Client: A tryptophan one place from the end of the chain marks the site on my target, a DUF3024 domain-containing protein from Pseudonocardiaceae. The binder is an antibody Fv, with its heavy chain (HC) and light chain (LC) each numbered sequentially.

Target: MSPVPEFALRQVERWCAQKVPERMRDEIRVECKRRGRSLTIVERRAPSPLLGSDWTEQKVAQLRLGEDDVWSVMWADRNGRWRSYPEAPRAAQPVPLLEEIDSNPHGVFWG

Starting design: VH: QVQLQESGPGLVAPSQSLSITCTVSGFSLTSYDVNWVRQPPGKGLEWLGMIRKDGSTAYNSALKSRLSISKDNSKSQVFLKMNSLHTDDTARYYCARFSPLDPNYWGQGTTVTVSS VL: DIVLTQSPASLSASVGETVTITCRASGNVNRFMAWYQQKQGKSPQLLVYYFNKLADGVPSRFSGSGSGTQYSLKINSLQPDDFGSYYCQHFYDDPLTFGGGTKLEIK

Structure prediction before any mutation:
């Protein structure tokens, strides 16, 4: 099974880096984790007395590249399980799905 | 218990300077930024500026030439000074601990009236 | 500077109704948004922080939502204590501006 295209990975990584202003990176980060043909977007919060001694990790969204090389987006339910998001059509590139995650019209992304 | 309390002059003449002290408790000024906000009677909230935990400041650009914010970490006090007062500066002045990711805390505010 | 445009500027509603107040930012504030309630003569009271987190003691009939440039505060089943003014504020970049406010009045 071929990995995700390098251009798509870098596109998502750049998008993640733009979610947090530089001054906030010591408190919050948005990161992309690749596993096979999936790109998982997470939000991480820095250690604090309220949050514990390690950076936290919360699922934001997952982009999946199908066998037909078309992308879909998944959201995480309150049990942490990935669920399909049919409100966004599958796309040849990540950008339309990233725009959907940004606008968050149904409130299922970003925890 | 996080608390902020403002103490100011009440009445000030035009062209004079305003000085307000914010006394904080329940947190250290070396760990959190403190912000100033005002609200003229019957009007909305206006951010004035802040002093960050590292001592750097930022100001509302429309008021920057007249504002100065400083602090004394050891006394848990933050100071707002505003020069060249106009009657339009009549407002309730608040200090607040704003956090983009966590709950915010406000003082009760102090009313400053600029009048002859 | 990022400008927050609240709408409506005022609104009348009855007890038991559901209302939604919106806050549109002139630039992406990336969920660094809070909502306040202010009763006449009192300081602002935090309702929602980091776009959708309820402050301690705030009833669950309040909810915040949004992302990017569009944010909303929803109040289900209005109670008499809910009438007053509401403000949004962003924390993305200096200055940390407020919306112009929404006055919620009893019909």
């Amino acid at each position: 099974m071929s990995p995700v295209p390098e251009f798509a990975l870098r596109q998502v990584e750049r998008w993640c880096a733009q979610k947090v202003p530089e001054r906030m990176r010591d408190e919050i980060r948005v990161e992309c984790k690749r596993r096979g043909r999936s790109l998982t977007i997470v939000e991480r919060r820095a250690p604090s007395p309220l949050l514990g001694s390690d950076w936290t990790e919360q699922k934001v969204a997952q982009l999946r590249l199908g066998e037909d090389d078309v992308w879909s987006v998944m959201w995480a339910d309150r049990n942490g399980r990935w669920r399909s998001y049919p409100e966004a059509p599958r796309a040849a590139q990540p950008v339309p799905l990233l725009e959907e995650i940004d606008s968050n019209p149904h409130g299922v992304f970003w925890g | 218990q996080v608390q902020l309390q403002e103490s100011g002059p009440g009445l000030v003449a035009p062209s004079q300077s305003l000085s307000i002290t914010c006394t904080v408790s329940g947190f250290s000024l070396t760990s959190y930024d403190v912000n100033w906000v005002r609200q003229p009677p019957g009007k909305g909230l206006e951010w004035l500026g802040m002093i960050r935990k590292d001592g750097s400041t930022a100001y509302n650009s429309a008021l920057k030439s007249r504002l100065s914010i400083s602090k004394d970490n050891s006394k848990s006090q933050v100071f707002l000074k505003m020069n060249s007062l106009h009657t339009d500066d009549t407002a309730r002045y608040y200090c607040a601990r704003f956090s983009p990711l966590d709950p915010n805390y406000w003082g009760q505010g102090t009313t400053v009236t600029v009048s002859s | 500077d990022i400008v927050l445009t609240q709408s409506p500027a005022s609104l009348s509603a009855s007890v038991g109704e559901t209302v939604t107040i919106t806050c549109r930012a002139s630039g992406n504030v990336n969920r660094f948004m809070a909502w306040y309630q202010q009763k006449q003569g009192k300081s602002p009271q935090l309702l929602v922080y980091y776009f959708n987190k309820l402050a301690d003691g705030v009833p669950s009939r309040f909810s915040g939502s949004g992302s990017g440039t569009q944010y909303s505060l929803k109040i289900n089943s209005l109670q008499p204590d809910d009438f007053g003014s509401y403000y949004c504020q962003h924390f993305y970049d200096d200055p940390l501006t407020f919306g112009g406010g929404t006055k919620l009045e009893i019909k």

How do they fit together?

Consultant: All structures here are predicted, and each effect on binding comes from computation rather than experiment. That tryptophan, target Trp110, lies against LC Arg31. LC Phe32 covers target Pro21, Met24 and Ile28, while LC Tyr50 hydrogen-bonds to target Glu43. From CDR-H3, HC Leu101 touches target Met24, Glu27, Ile28 and Arg45, and HC Asp102 forms a salt bridge with that arginine. We compare each mutant with the reference, the best design so far.

Client: What happens with LC Tyr50Val + Phe51Ser, in CDR-L2?

Consultant: This mutant scores far below the reference. Tyr50 rests against target Glu43 as well as bonding to it, and Phe51 grazes target Asn104 and Trp110. With both rings replaced by small side chains, the complex cannot be modelled reliably. Lost surface and a lost hydrogen bond are plausible causes, but the two substitutions can't be separated here.

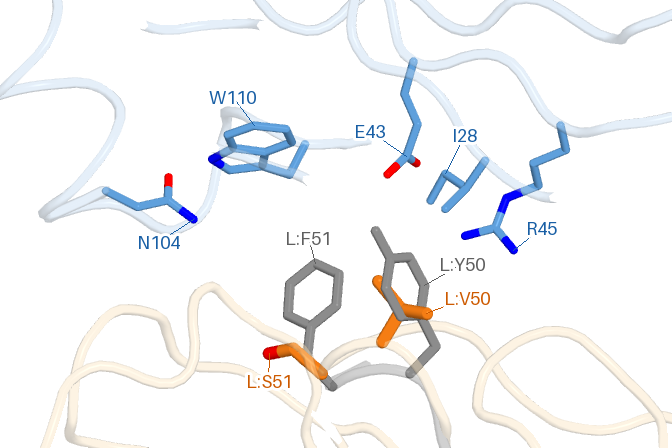
LC Tyr50Val + Phe51Ser near target Ile28, Glu43, Arg45, Asn104 and Trp110, with old side chains gray, new ones orange and target residues blue. Each close-up shows one of several predicted models, with close polar atoms joined by dashes; the text follows the consensus of the predictions, so the two can differ.

Client: And HC Pro100Ala, in CDR-H3?

Consultant: It ranks about level with the reference, so the proline stays. Alanine touches target Met24 just as proline does, suggesting that a small nonpolar group is enough for this contact.

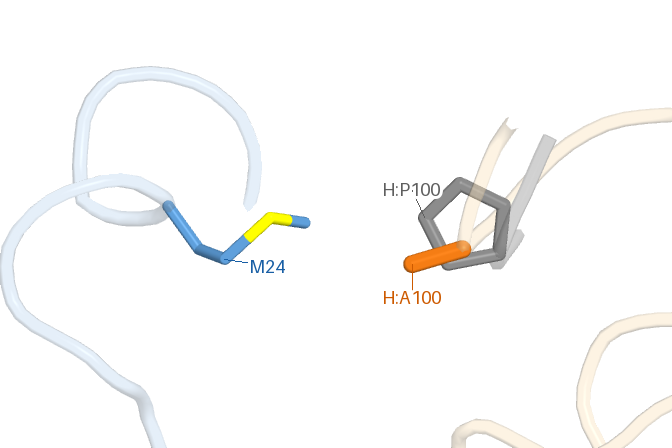
HC Pro100Ala beside target Met24.

Client: How about LC Tyr92Phe, in CDR-L3?

Consultant: That is predicted to bind better, and it becomes the reference. Both rings lie against target Pro21, and both residues hydrogen-bond through their backbone to target Arg23. Only the hydroxyl is gone. A plain ring may suit the nonpolar proline surface better, though the unchanged contacts don't explain the gain.

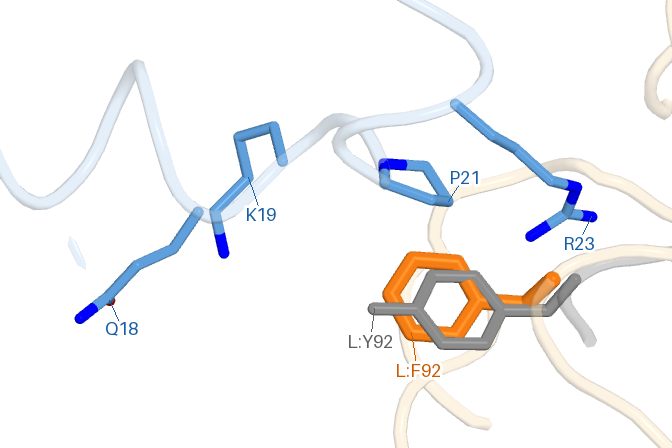
LC Tyr92Phe with target Gln18, Lys19, Pro21 and Arg23.

Client: What does LC Phe32Ser + Phe51Thr do, across CDR-L1 and CDR-L2?

Consultant: The pair is predicted to destabilize the complex severely. In the reference, Phe32 sits against target Pro21 and Ile28, and Phe51 against target Trp110. The mutant yields no trustworthy arrangement to inspect. Small polar side chains probably cover these hydrophobic surfaces poorly, but either substitution could be responsible.

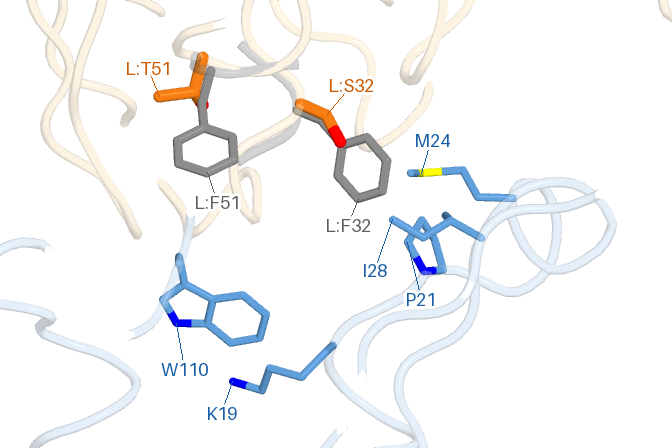
LC Phe32Ser + Phe51Thr near target Pro21, Met24, Ile28 and Trp110.

Client: Where does LC Asn52Gly + Phe92Trp land?

Consultant: About even with the reference, and neither substitution is kept. Asn52, in CDR-L2, only brushes target Gly111, and glycine makes no lasting contact. The larger Trp92 keeps target Pro21 and the backbone bond to target Arg23, and also reaches target Lys19 and Val20. Meanwhile LC Phe32 loses target Ile28. There seems to be room for a bigger ring at 92, although gains and losses may cancel.

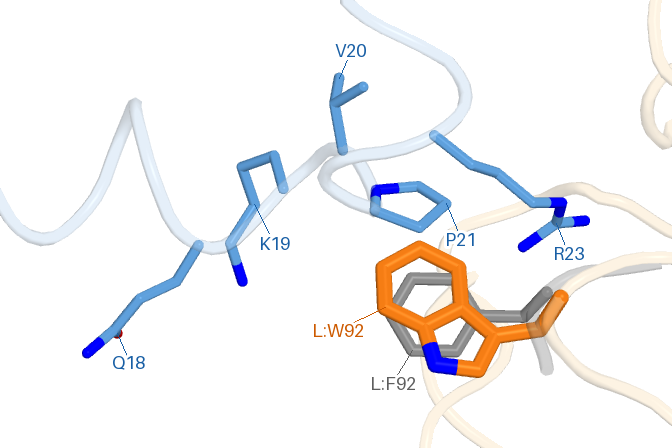
LC Phe92Trp with target Gln18, Lys19, Val20, Pro21 and Arg23.

Client: What about LC Arg31Gln + Phe92Tyr?

Consultant: It ranks far lower. Arg31, in CDR-L1, lies against target Trp110, whereas glutamine hardly reaches it. Tyr92 keeps the existing contacts and adds a hydrogen bond to the backbone of target Gln18. LC Asn30 also gains one to target Lys19, and LC Ser67 to the backbone of target Ser103, so extra hydrogen bonds don't guarantee a better design. Arginine's long, positive side chain suits an aromatic face, and losing it may be costly. But this mutant also undoes the favorable change at 92, so I can't blame Gln31 alone.

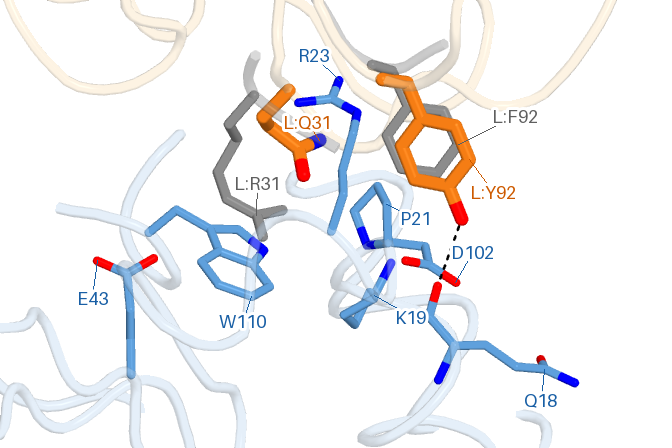
LC Arg31Gln + Phe92Tyr with target Gln18, Lys19, Pro21, Arg23 and Trp110.

Client: And LC Phe32Lys by itself?

Consultant: Predicted binding is much worse. The ring that meets target Pro21 and Ile28 gives way to a flexible, charged chain, and the modelled placement becomes too uncertain to assign contacts. This isolates position 32 as sensitive. I infer that the hydrophobic patch needs phenylalanine's shape and nonpolar character.

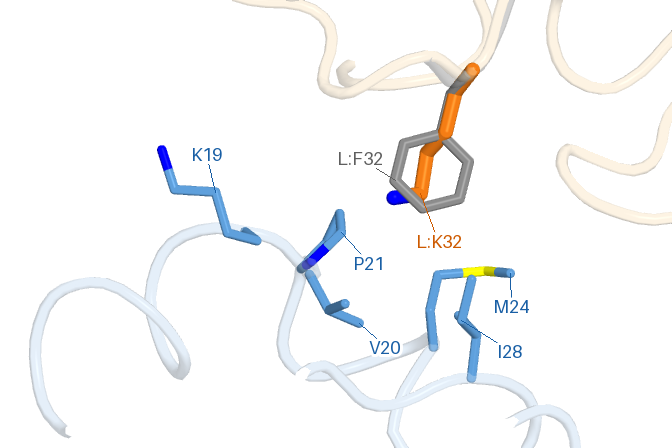
LC Phe32Lys, laid onto the reference pose, near target Lys19, Val20, Pro21, Met24 and Ile28.

Client: How does HC Leu101Tyr + LC Phe92Leu fare?

Consultant: It scores far below the reference. HC Leu101 nestles among target Met24, Glu27, Ile28 and Arg45, while LC Phe92 covers target Pro21 and bonds through its backbone to target Arg23. No dependable complex emerges for the mutant. Tyrosine may be too bulky for the first spot, or leucine may cover the second less well than a ring; the pair can't tell us which.

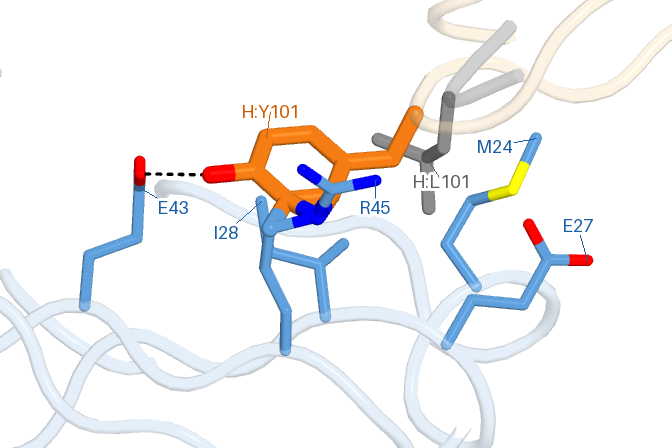
HC Leu101Tyr among target Met24, Glu27, Ile28, Glu43 and Arg45.

Client: What comes of LC Phe91Asn, in CDR-L3?

Consultant: Predicted binding is essentially unchanged, so Phe91 stays. Its backbone hydrogen bond to target Arg23 survives, and the asparagine side chain adds its own. LC Asn30 gains a bond to target Lys19, and LC Phe92 reaches target Val20. Against that, HC Asp102 loses its salt bridge with target Arg45, and LC Phe32 slips off target Ile28. It looks like an even trade, at a position whose backbone contact doesn't need the ring.

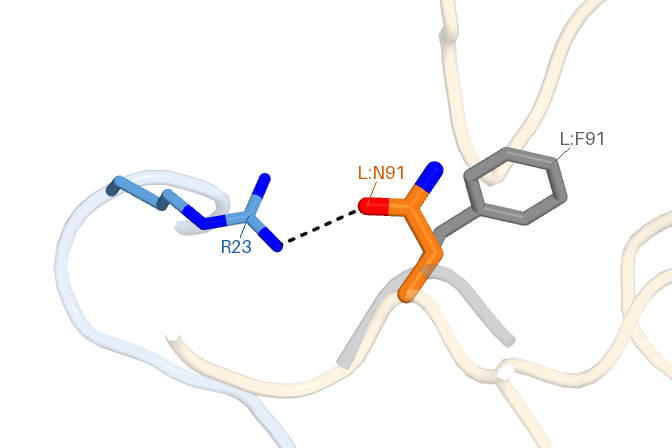
LC Phe91Asn beside target Arg23.

Client: What about HC Ser99Arg + LC Leu96Trp, in the two CDR3 loops?

Consultant: Together they are predicted to stabilize the complex, and this mutant is the new reference. Neither original residue has a persistent contact with the target. Now HC Arg99 forms a salt bridge with target Glu27, and LC Trp96 lies against target Arg23, although LC Phe32 loses target Ile28. Both longer side chains meet suitable partners: a positive charge finds an acid, and an aromatic ring finds an arginine. How the credit divides is unknown.

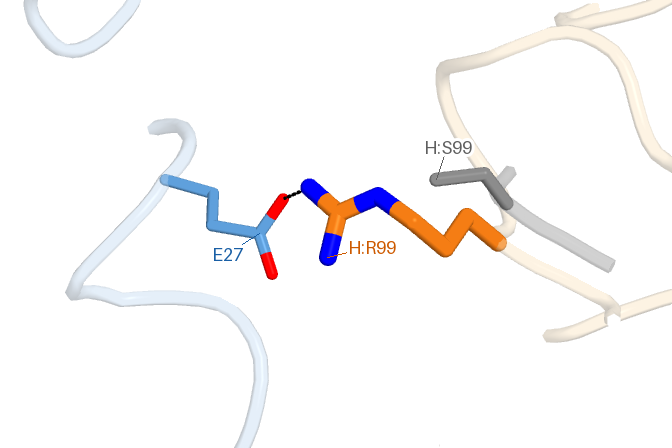
HC Ser99Arg beside target Glu27.

Client: And LC Phe32Tyr on that background?

Consultant: The mutant ranks far lower. Tyrosine keeps target Pro21 and regains target Ile28. Elsewhere, HC Met50 meets target Arg23, LC Phe51 meets target Gly111, and LC Ser67 bonds to the backbone of target Ser103. HC Asp102 also moves away from the like charge of target Glu27. However, HC Leu101 loses target Met24 and Glu27. The hydroxyl may fit poorly in the hydrophobic patch and shift the interface, consistent with serine and lysine being polar too, but the contacts alone don't account for so large a drop.

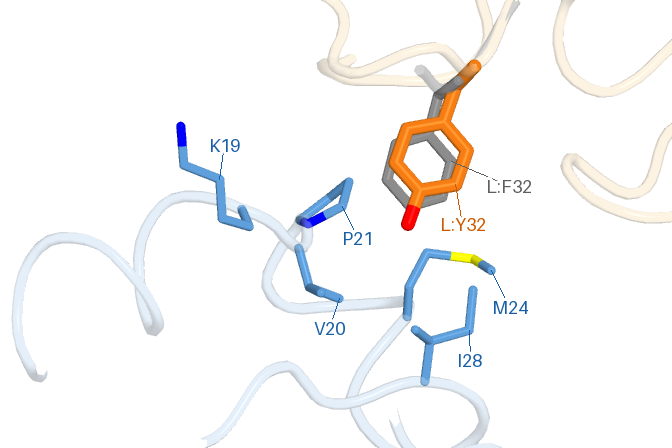
LC Phe32Tyr with target Lys19, Val20, Pro21, Met24 and Ile28.

Client: What is the effect of HC Ser56Asn, in CDR-H2?

Consultant: It scores about the same as the reference and isn't carried forward. Neither serine nor asparagine engages the target consistently, which probably explains the indifference.

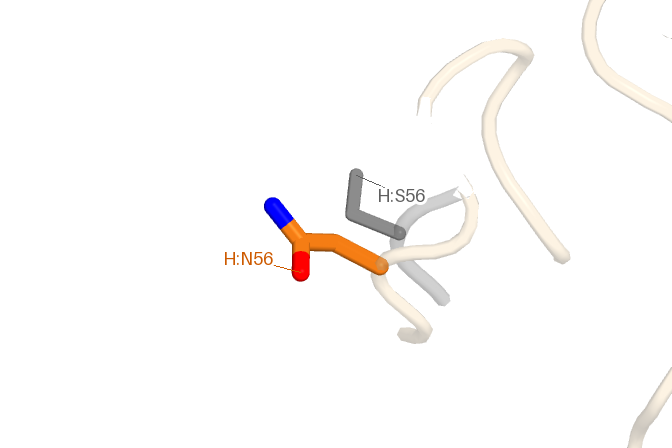
HC Ser56Asn, with no target residue close enough to draw.

Client: Suppose LC Phe32Tyr + Phe91Asn are combined?

Consultant: That design is predicted to bind much worse. Tyr32 still touches target Pro21, and Asn91 keeps the backbone bond to target Arg23, so the contacts offer no explanation. Phe32Tyr alone causes a large drop, whereas Phe91Asn was neutral on the earlier reference, making the tyrosine the likelier cause.

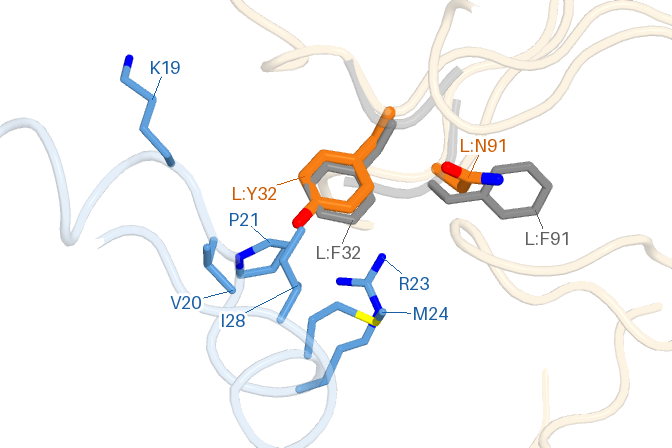
LC Phe32Tyr + Phe91Asn with target Pro21, Arg23, Met24 and Ile28.

Client: How does LC Tyr50Leu compare?

Consultant: It scores below the reference. Here Tyr50 rests on target Ile28 and Glu43 and hydrogen-bonds to the glutamate, while leucine holds on to neither. LC Arg31 picks up a salt bridge with target Glu43, and LC Ser67 a bond to the backbone of target Ser103, apparently without making up the loss. Like valine earlier, leucine lacks both the reach and the hydroxyl of tyrosine.

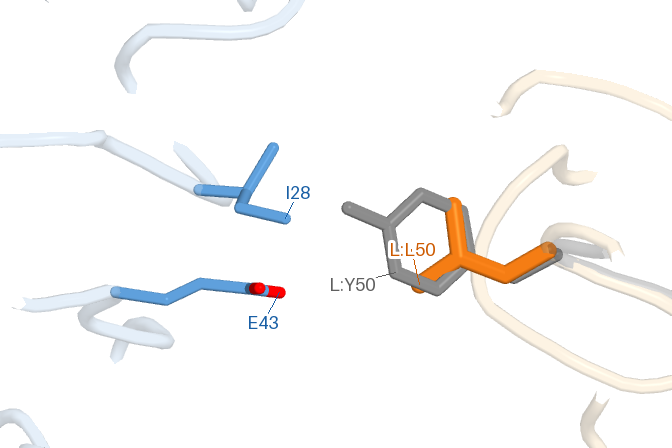
LC Tyr50Leu near target Ile28 and Glu43.

Client: And LC Phe51Ile?

Consultant: It is predicted to destabilize the complex greatly. Phe51 leans on target Trp110, but isoleucine has no stable contact, and HC Leu101 also loses target Glu27. Being hydrophobic seems insufficient. The position probably needs a ring to meet the tryptophan, which also fits the serine and threonine mutants.

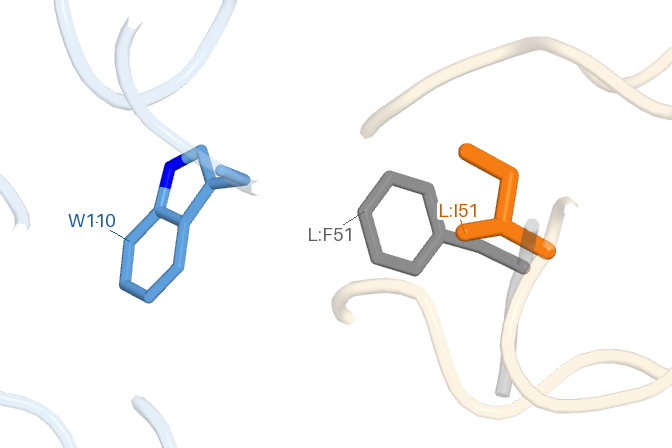
LC Phe51Ile near target Trp110.

Client: Which design comes out best overall?

Consultant: The one carrying HC Ser99Arg + LC Tyr92Phe + LC Leu96Trp. It ranks far higher than the start, although its predicted interface is only moderately confident.

Final design: VH: QVQLQESGPGLVAPSQSLSITCTVSGFSLTSYDVNWVRQPPGKGLEWLGMIRKDGSTAYNSALKSRLSISKDNSKSQVFLKMNSLHTDDTARYYCARFRPLDPNYWGQGTTVTVSS VL: DIVLTQSPASLSASVGETVTITCRASGNVNRFMAWYQQKQGKSPQLLVYYFNKLADGVPSRFSGSGSGTQYSLKINSLQPDDFGSYYCQHFFDDPWTFGGGTKLEIK

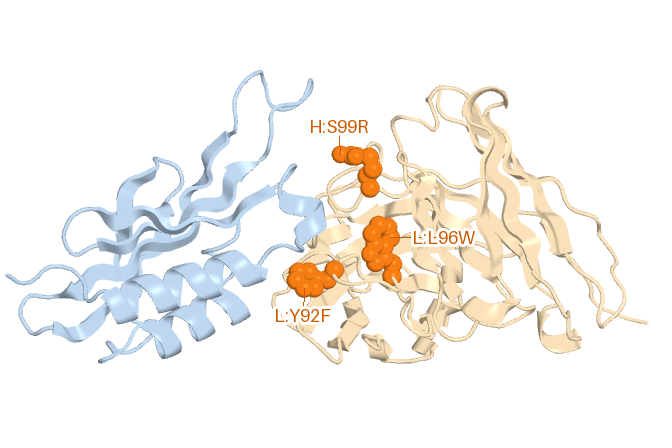
The whole final complex, with the target pale blue, the binder pale orange and side chains that differ from the start as orange spheres.

Client: So what does this target want from a binder?

Consultant: The predictions favor aromatic side chains on the light chain: Phe32 and Phe92 against target Pro21, Phe51 against target Trp110, and Tyr50 reaching target Ile28 and Glu43. They also favor HC Arg99 opposite target Glu27 together with LC Trp96 against target Arg23. Keeping the compact, nonpolar HC Leu101 by target Met24 and Ile28, and LC Arg31 by target Trp110, looks prudent, though each was changed only in a pair. HC 56 and 100 and LC 91 tolerate the substitutions tried. The predictions argue against polar or charged residues at LC 32, even tyrosine, against aliphatic replacements at LC 50 or 51, and against restoring the hydroxyl at LC 92.